# An Antibody Against the Ribonuclease P Protein, One Replacement at a Time

The target is the ribonuclease P protein component from an Acidobacteriota bacterium.

Target sequence: MDDERRFRGQERLHKRRQYLDVYGRGRKIHCRHFVVYVLENGLDHHRLGITVSRKVGKAVVRNKVKRRLREVFRASKPNWNVHFDIVLNVKRSAAEAVFQSLWTDFREALRRLEEEGHAGSCGSGPAATV

Starting antibody, heavy and light variable domains, each numbered sequentially along its own chain: VH: EVQLVQSGAEVKKPGSSVKVSCKASGGTFDNVAINWVRQAPGQGLEWMGGIWPDVDLTNYAQKFQGRVTITADESTSTAYMELSSLRSEDTAVYFCARDDDTYWKAFAIWGQGTMVTVSS VL: QSVLTQPPSASGTPGLRVTISCSGSSSNIGRNNVNWYQHLPGTAPKLLIHSNNNRPSGVPDRFSGSKSGTSASLAISGLQSEDEADYYCAAYDNSGAENVFGGGTKLTVL

Computed backbone of the complex, before any changes:
Amino acid sequence: MDDERRFRGQERLHKRRQYLDVYGRGRKIHCRHFVVYVLENGLDHHRLGITVSRKVGKAVVRNKVKRRLREVFRASKPNWNVHFDIVLNVKRSAAEAVFQSLWTDFREALRRLEEEGHAGSCGSGPAATV
Amino acid sequence: EVQLVQSGAEVKKPGSSVKVSCKASGGTFDNVAINWVRQAPGQGLEWMGGIWPDVDLTNYAQKFQGRVTITADESTSTAYMELSSLRSEDTAVYFCARDDDTYWKAFAIWGQGTMVTVSS
Amino acid sequence: QSVLTQPPSASGTPGLRVTISCSGSSSNIGRNNVNWYQHLPGTAPKLLIHSNNNRPSGVPDRFSGSKSGTSASLAISGLQSEDEADYYCAAYDNSGAENVFGGGTKLTVL
């Protein structure tokens, strides 16, 4: 297992203020199973938060969805020069979504973010050295 | 179309509290913020705070921190703003407003306003 | 004192152009989108411009917005008597973690 793909404690949004900043200032990207809120953070790594309303299901269901989305993030963290605070606001459909659908949604959100120029690609330098 | 309908005018004494309601019709509270903005007589618009009801996340202007409480009931599509320890300078029209994804979180939909008068 | 500074009043002649300024700082206008609201006393405010220079559906094209550095401007061309209103700029302010409005500009036509 590549150590670079681990989900570390510093890669989590823990504080209410961090969530408020992302919700208040971040861009929305709508997917089938969740809404992605994205805010550039100025750090050397991405951070993930997950919000799941009680409408998604009981605690067992909500915790299962959170666990699966953390796994999607861990496996999909892009190696970009620009880093983001990312909040996944989970829709009801995520409770019954297959893992591949959640993965596809997240990858599409990253692709849209990169195409919009938010990923910090530079014309002369490789992004992989950040 | 989505509309925001607020509760009626209120007259309050200093030191008491007021709770204004804001009911959405024709839509849900999913992935929207409900904000509260007031205007005192002869003054400008002033943001008080807001809530994302589906995740119960609130944000308050520093001026009102400790006196304002914003809540929502998703089952009735109603948001509430409670302001405590009222003073005469809290006399104002209180608006709720909803952000909109189409307009990049600008306040696109507003309630009709609720006049709150604080007098002895 | 408002975090965003607007002139308290402005005036213009029907058919001509008027501009309303909004001055902020690097913690608000310098980093964040500016929105503009039109407010007729006795009614609810109306979103006039979002994201610095975009008109919502139903707003006439004689209204335009711009932003440069830490300042923003609302322009109204072909000024009409119904444009007489209060106008507010607004932005998120990172230093206070809150939305802020300008003090408002009362526009008089004629």

Every structure and every binding result below is a computer prediction, not a laboratory measurement.

## 1. Heavy N31E

Problem: Heavy Asn31 sits in CDR-H1. Its backbone hydrogen-bonds to target Lys28, while its side chain hydrogen-bonds to target Tyr37 and lies against target Val35. The replacement puts a negatively charged glutamate there. Tighter or looser binding after N31E?

Solution: Looser, and by a large margin, according to the prediction. The starting design remains the running best. The model no longer places residue 31 reliably, so there are no new contacts to read. A likely reason is that a charged side chain is poorly suited to a spot beside nonpolar Val35, even with Lys28 nearby.

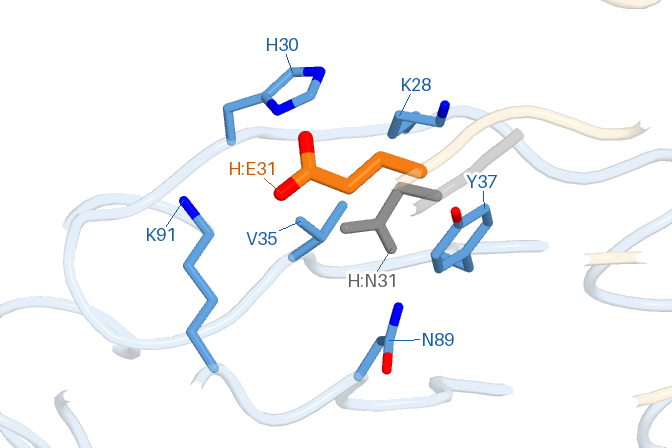
Heavy N31E, with the old side chain in gray, the new one in orange and target residues Lys28, His30, Val35, Tyr37, Asn89 and Lys91 in blue. Dashes in these pictures mark polar contacts in a single prediction; the text goes by what most predictions agree on, which may be fewer bonds.

## 2. Heavy K105E

Problem: Heavy Lys105, in CDR-H3, uses its side chain to hydrogen-bond to the backbone of target Tyr23 and Gly26, and it also touches target Lys28. Glutamate reverses its charge. Could K105E cost the binder some of its grip on the target?

Solution: No, the predicted grip stays about as before, and the starting design is kept. The whole binder shifts in the model. Glu105 now rests against target Arg25, and heavy Asp99 forms a salt bridge with Lys28, while heavy Asp101 loses its hydrogen bond to target His30 and its packing against Lys28. The gains and losses may roughly cancel: an acid suits this basic patch, but the lysine's backbone hydrogen bonds are gone.

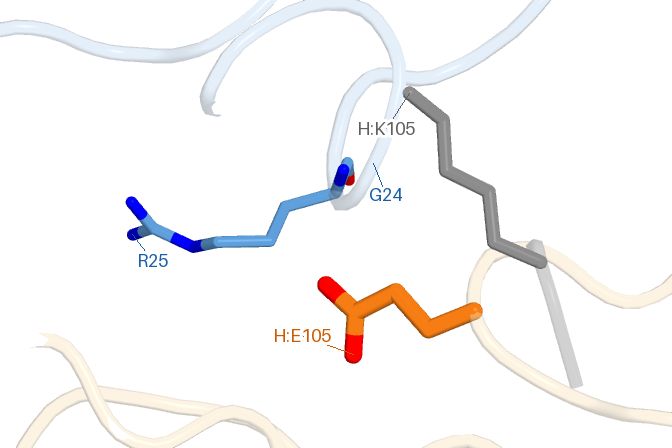
Heavy K105E, with the old binder laid onto the new pose, beside target Gly24 and Arg25.

## 3. Heavy N31F

Problem: Back to heavy position 31 in CDR-H1, where Asn31 still bonds to target Lys28 and Tyr37 and touches Val35. This time the replacement is phenylalanine, large, aromatic and uncharged. What consequence does N31F have for the binding of the binder to the target?

Solution: Binding is predicted to become stronger, and this mutant becomes the running best. Phe31 keeps the backbone hydrogen bond to Lys28 and gives up the side-chain bond to Tyr37. In exchange, it covers target Val35, Asn89 and Lys91. Elsewhere, heavy Asp101 now touches His30, and heavy Val55 lets go of target Tyr23. The broader nonpolar contact probably outweighs the lost hydrogen bond.

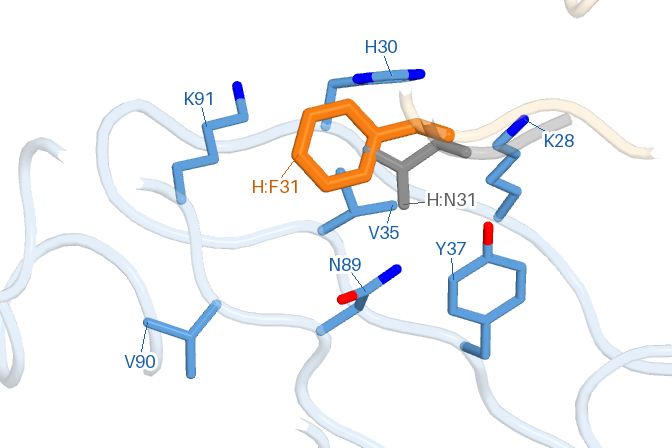
Heavy N31F against target Lys28, His30, Val35, Tyr37, Asn89, Val90 and Lys91.

## 4. Heavy T102S + heavy K105N + light N94L

Problem: Three replacements arrive together. Heavy Thr102, in CDR-H3, has no lasting contact with the target. Heavy Lys105 hydrogen-bonds to the backbone of target Tyr23 and Gly26. Light Asn94, in CDR-L3, bonds through its backbone to target Arg17 and through its side chain to target Arg25, which it also touches. Would ordering T102S + K105N + N94L give me a better binder than I have now?

Solution: Yes, a better binder is predicted, and all three replacements are carried forward. Ser102 remains out of contact. Asn105 hydrogen-bonds to the backbone of target Arg25 and Gly26 and rests against Gly24 and Arg25. Leu94 keeps its backbone bond to Arg17 and its packing against Arg25, without the side-chain hydrogen bond. Heavy Phe31 also gains a backbone hydrogen bond to Tyr37. The shorter, neutral asparagine may suit this arginine-bearing stretch better than lysine did, but the three changes were never separated, so none can claim the credit.

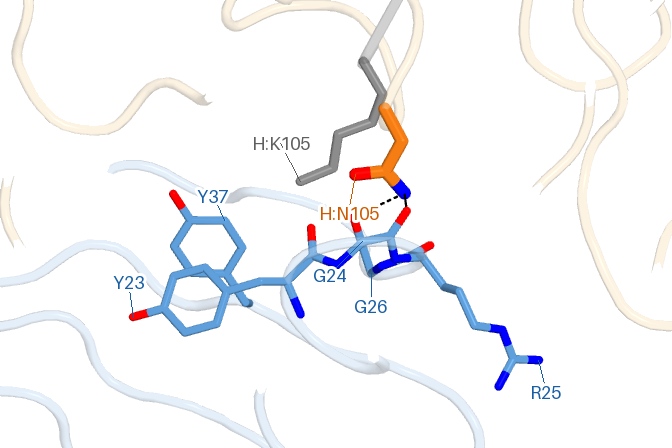
Heavy K105N, one of the three replacements, near target Tyr23, Gly24, Arg25, Gly26 and Tyr37.

## 5. Heavy L57A

Problem: Heavy Leu57, in CDR-H2, lies against target Arg16, Leu20 and Tyr23. Alanine is also nonpolar but much smaller. Does L57A leave the binding affinity of the binder intact?

Solution: No, the predicted affinity drops sharply, and the running best stands. Ala57 makes only a faint contact with Leu20. Heavy Val55 picks up Tyr23 and heavy Trp104 gains a hydrogen bond to the backbone of Gly26, but heavy Asp101 loses its salt bridge with Lys28. The simplest inference is that alanine is too small to fill the space leucine occupied.

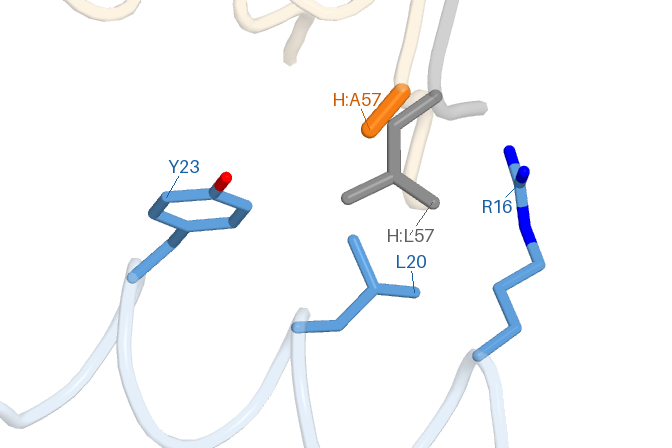
Heavy L57A beside target Arg16, Leu20 and Tyr23.

## 6. Heavy L57F + heavy W104Y + light A97L

Problem: Heavy Leu57 still covers target Arg16, Leu20 and Tyr23. Heavy Trp104, in CDR-H3, lies against target Arg27, and light Ala97, in CDR-L3, against target Arg17. Tell me whether the L57F + W104Y + A97L variant gains or loses affinity for the target.

Solution: It loses affinity, and a great deal of it, in the prediction; none of the three is kept. Yet the new side chains are in contact: Phe57 reaches Arg16, Tyr19, Leu20 and Tyr23, Tyr104 touches Gly26 and Arg27, and Leu97 stays on Arg17. The damage shows elsewhere. Heavy Asp101 loses its salt bridge with Lys28, heavy Asn105 its bond to the Arg25 backbone, and heavy Asp54 trades a hydrogen bond to Asn89 for a salt bridge with Lys55. The extra bulk may disturb neighboring contacts, but which replacement is to blame cannot be told.

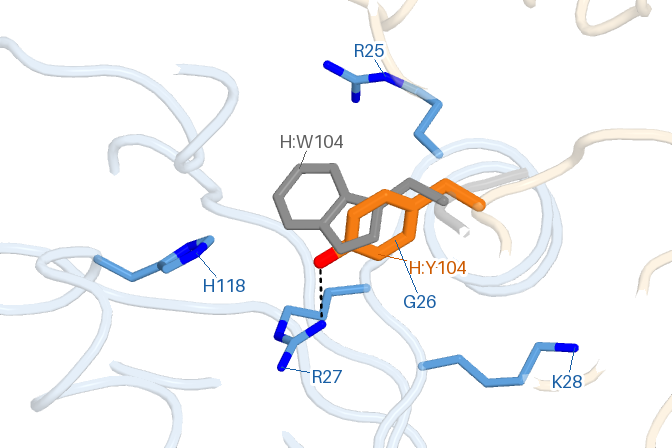
Heavy W104Y, one of the three replacements, near target Arg25, Gly26, Arg27, Lys28 and His118.

## 7. Heavy F31L

Problem: In the running best, heavy Phe31 makes backbone hydrogen bonds to target Lys28 and Tyr37, and its ring covers Val35, Asn89 and Lys91. Leucine is nonpolar too, but smaller and not aromatic. Tighter or looser binding after F31L?

Solution: Looser, the model predicts, so phenylalanine stays. Leu31 still touches Val35, Asn89 and Lys91, but both backbone hydrogen bonds vanish. Around it, heavy Asp101 swaps its salt bridge with Lys28 for a backbone hydrogen bond to His30, and heavy Trp52 leaves Gly24. Leucine's smaller, non-aromatic side chain probably fills the site less well.

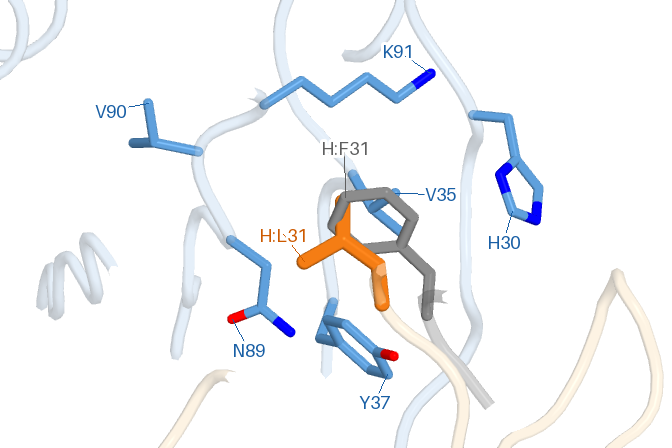
Heavy F31L against target His30, Val35, Tyr37, Asn89, Val90 and Lys91.

## 8. Heavy L57D

Problem: Heavy Leu57, with its nonpolar contacts to target Arg16, Leu20 and Tyr23, is now replaced by a short, negatively charged aspartate. Could L57D cost the binder some of its grip on the target?

Solution: Yes, the grip is predicted to loosen greatly, and leucine is retained. The binder shifts, and Asp57 ends up with no lasting contact to the target. Heavy Asp30 loses its salt bridge with Lys55, and Phe31 its backbone bond to Tyr37. A charged group is a poor substitute for a nonpolar one beside Leu20 and Tyr23, and the presence of Arg16 evidently does not compensate.

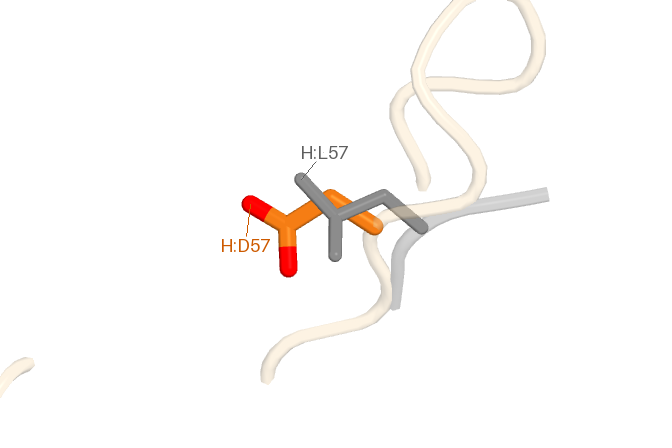
Heavy L57D, with the old binder laid onto the new pose; no target residue is close enough to appear.

## 9. Heavy V55Y

Problem: Heavy Val55, in CDR-H2, makes a small contact with target Thr51. Tyrosine brings a ring and a hydroxyl. What consequence does V55Y have for the binding of the binder to the target?

Solution: Binding is predicted to become weaker, so valine stays. This happens even though Tyr55 touches both Thr51 and Asn89 and hydrogen-bonds to Asn89. Heavy Asp54 loses its own bond to Asn89, though it gains a salt bridge with Lys55; Trp52 leaves Gly24, and Asn105 loses its bond to the Arg25 backbone. The contacts alone do not settle the matter, but the larger side chain may displace its neighbors.

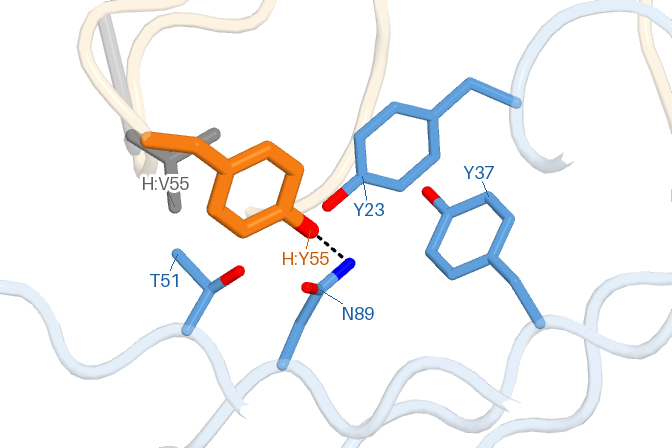
Heavy V55Y near target Tyr23, Tyr37, Thr51 and Asn89.

## 10. Heavy W52R

Problem: Heavy Trp52, in CDR-H2, lies against target Tyr23 and Gly24. Arginine replaces its broad aromatic surface with a long, positively charged chain, on a target already rich in positive charge. Would ordering W52R give me a better binder than I have now?

Solution: Yes, a better binder is predicted, and the mutant becomes the running best. Arg52 stays against Tyr23, leaves Gly24 and hydrogen-bonds to Tyr37. Phe31 now also reaches Val90, and light Tyr92 adds contacts with Asp21 and Gly24, while Asn105 gives up Arg25. The new hydrogen bond to Tyr37 is a plausible source of the gain.

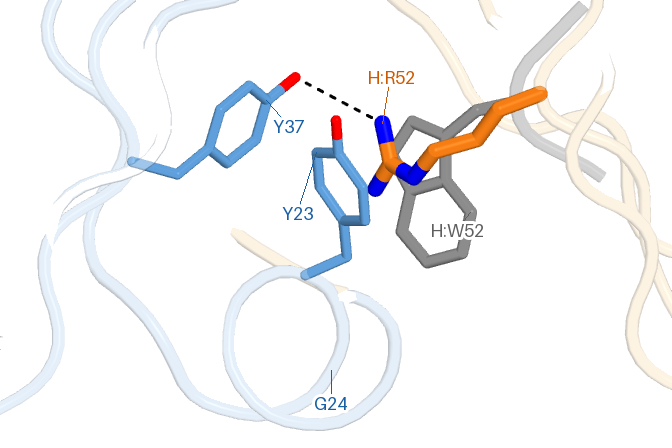
Heavy W52R beside target Tyr23, Gly24 and Tyr37.

## 11. Light Y92F

Problem: Light Tyr92, in CDR-L3, hydrogen-bonds to target Asp21 and lies against Asp21, Gly24 and Arg25. Phenylalanine keeps the ring and removes only the hydroxyl. Does Y92F leave the binding affinity of the binder intact?

Solution: No, the predicted affinity falls steeply, and tyrosine is kept. Phe92 still rests against Gly24 and Arg25, but its contacts with Asp21 are gone, and heavy Asp101 loses both its salt bridge with Lys28 and its hydrogen bond to His30. Since only a hydroxyl was removed, the lost bond to Asp21 is the likeliest cause.

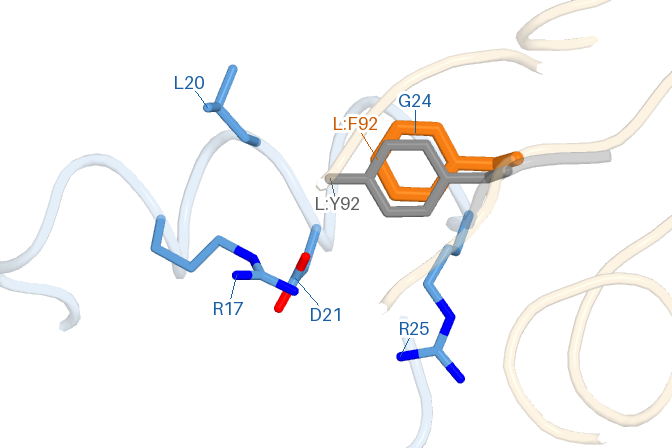
Light Y92F near target Arg17, Leu20, Asp21, Gly24 and Arg25.

## 12. Heavy F31E + light N32Q + light Y92R

Problem: Heavy Phe31 covers target Val35, Asn89, Val90 and Lys91 and makes backbone bonds to Lys28 and Tyr37. Light Asn32, in CDR-L1, hydrogen-bonds to target Arg25 and touches it. Light Tyr92 holds Asp21 and rests on Gly24 and Arg25. Tell me whether the F31E + N32Q + Y92R variant gains or loses affinity for the target.

Solution: It loses affinity by a wide margin, the model predicts, and all three are dropped. None of the new residues is placed reliably, so their contacts cannot be compared. Glutamate gives up the nonpolar contact at heavy 31, and arginine at light 92 would bring positive charge towards Arg25. Either could hurt, but the combination does not say how much each contributes.

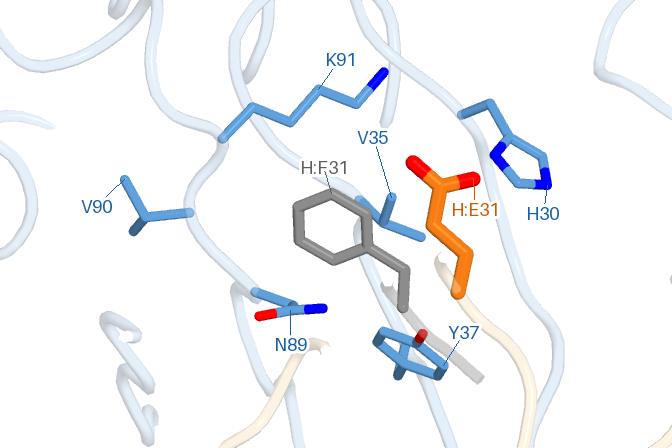
Heavy F31E, one of the three replacements, near target His30, Val35, Tyr37, Asn89, Val90 and Lys91.

## 13. Heavy N105L

Problem: Heavy Asn105, in CDR-H3, now hydrogen-bonds to the backbone of target Gly24 and rests against that glycine. Leucine is similar in size but nonpolar. Tighter or looser binding after N105L?

Solution: Looser, by prediction, and asparagine remains. Leu105 has no lasting contact with the target, and Phe31 loses touch with Val90. Leucine's side chain cannot hydrogen-bond, which probably explains much of the loss.

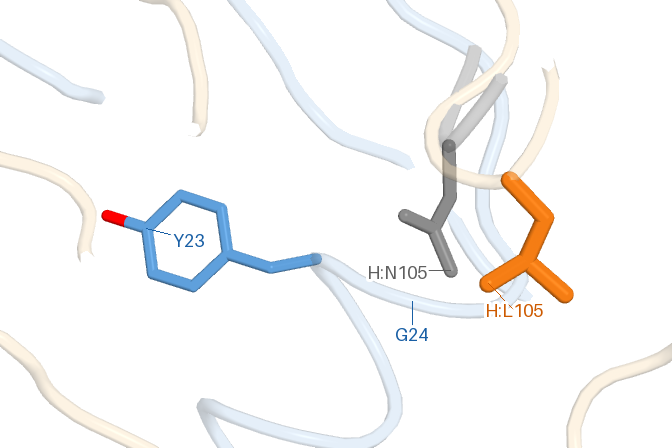
Heavy N105L beside target Tyr23 and Gly24.

## 14. Heavy N59G

Problem: Heavy Asn59, in CDR-H2, lies against target Leu20. Glycine has no side chain beyond a hydrogen. Could N59G cost the binder some of its grip on the target?

Solution: Yes, the grip is predicted to loosen, so asparagine stays. Gly59 makes only slight contact with Arg16 and Leu20. The missing side chain, and perhaps the more flexible backbone, would account for this.

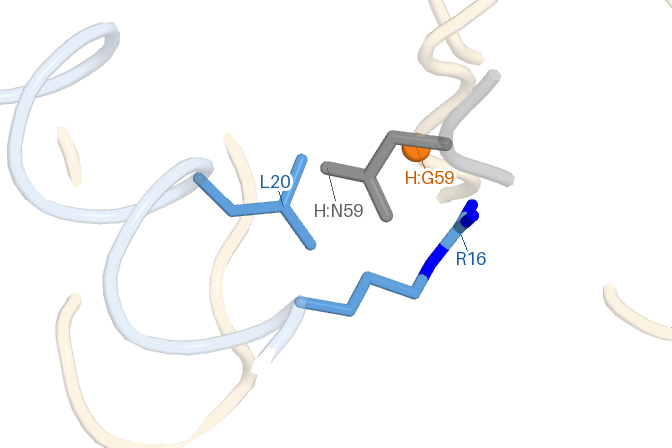
Heavy N59G near target Arg16 and Leu20.

## The design that comes out on top

The overall best is the W52R mutant, which carries heavy N31F, W52R, T102S and K105N plus light N94L. It is predicted to bind far better than the starting antibody.

Final antibody, heavy and light variable domains: VH: EVQLVQSGAEVKKPGSSVKVSCKASGGTFDFVAINWVRQAPGQGLEWMGGIRPDVDLTNYAQKFQGRVTITADESTSTAYMELSSLRSEDTAVYFCARDDDSYWNAFAIWGQGTMVTVSS VL: QSVLTQPPSASGTPGLRVTISCSGSSSNIGRNNVNWYQHLPGTAPKLLIHSNNNRPSGVPDRFSGSKSGTSASLAISGLQSEDEADYYCAAYDLSGAENVFGGGTKLTVL

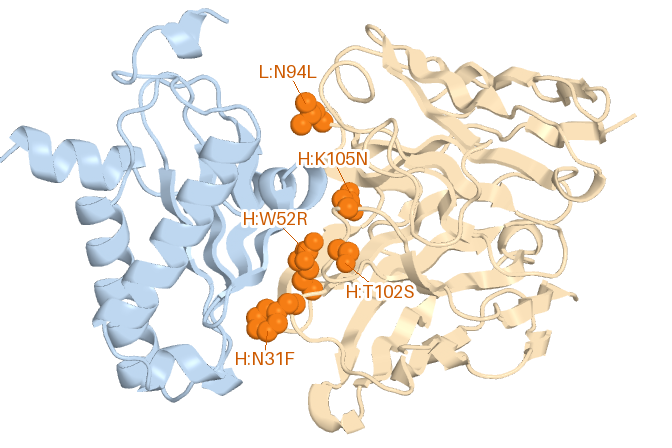
The whole final complex, with the target in pale blue, the binder in pale orange and the side chains that differ from the start as orange spheres.

## What this target wants from a binder

The predictions favor a large aromatic side chain at heavy 31, over Val35, Asn89, Val90 and Lys91: phenylalanine beats both asparagine and leucine, and glutamate does badly. Heavy 57 wants leucine against Arg16, Leu20 and Tyr23. Alanine is too small and aspartate too polar; phenylalanine remains uncertain because it was tried only in company.

Polar groups matter where they have a partner. Light 92 needs tyrosine, hydroxyl included, for Asp21. Heavy 52 favors arginine, which bonds to Tyr37. Heavy 105 favors asparagine over leucine, while its advantage over lysine is less certain because that change came with two others. Heavy 59 should keep its asparagine side chain, and heavy 55 prefers compact valine to tyrosine.

The target's positive charge is met by heavy Asp30 and Glu74 at Lys55 and by heavy Asp101 at Lys28. These acids were never replaced, so their importance is inferred from contacts alone. The thing to avoid is treating that charge as a license to put acids anywhere: at heavy 31 and 57, where nonpolar contact dominates, the predictions count strongly against them.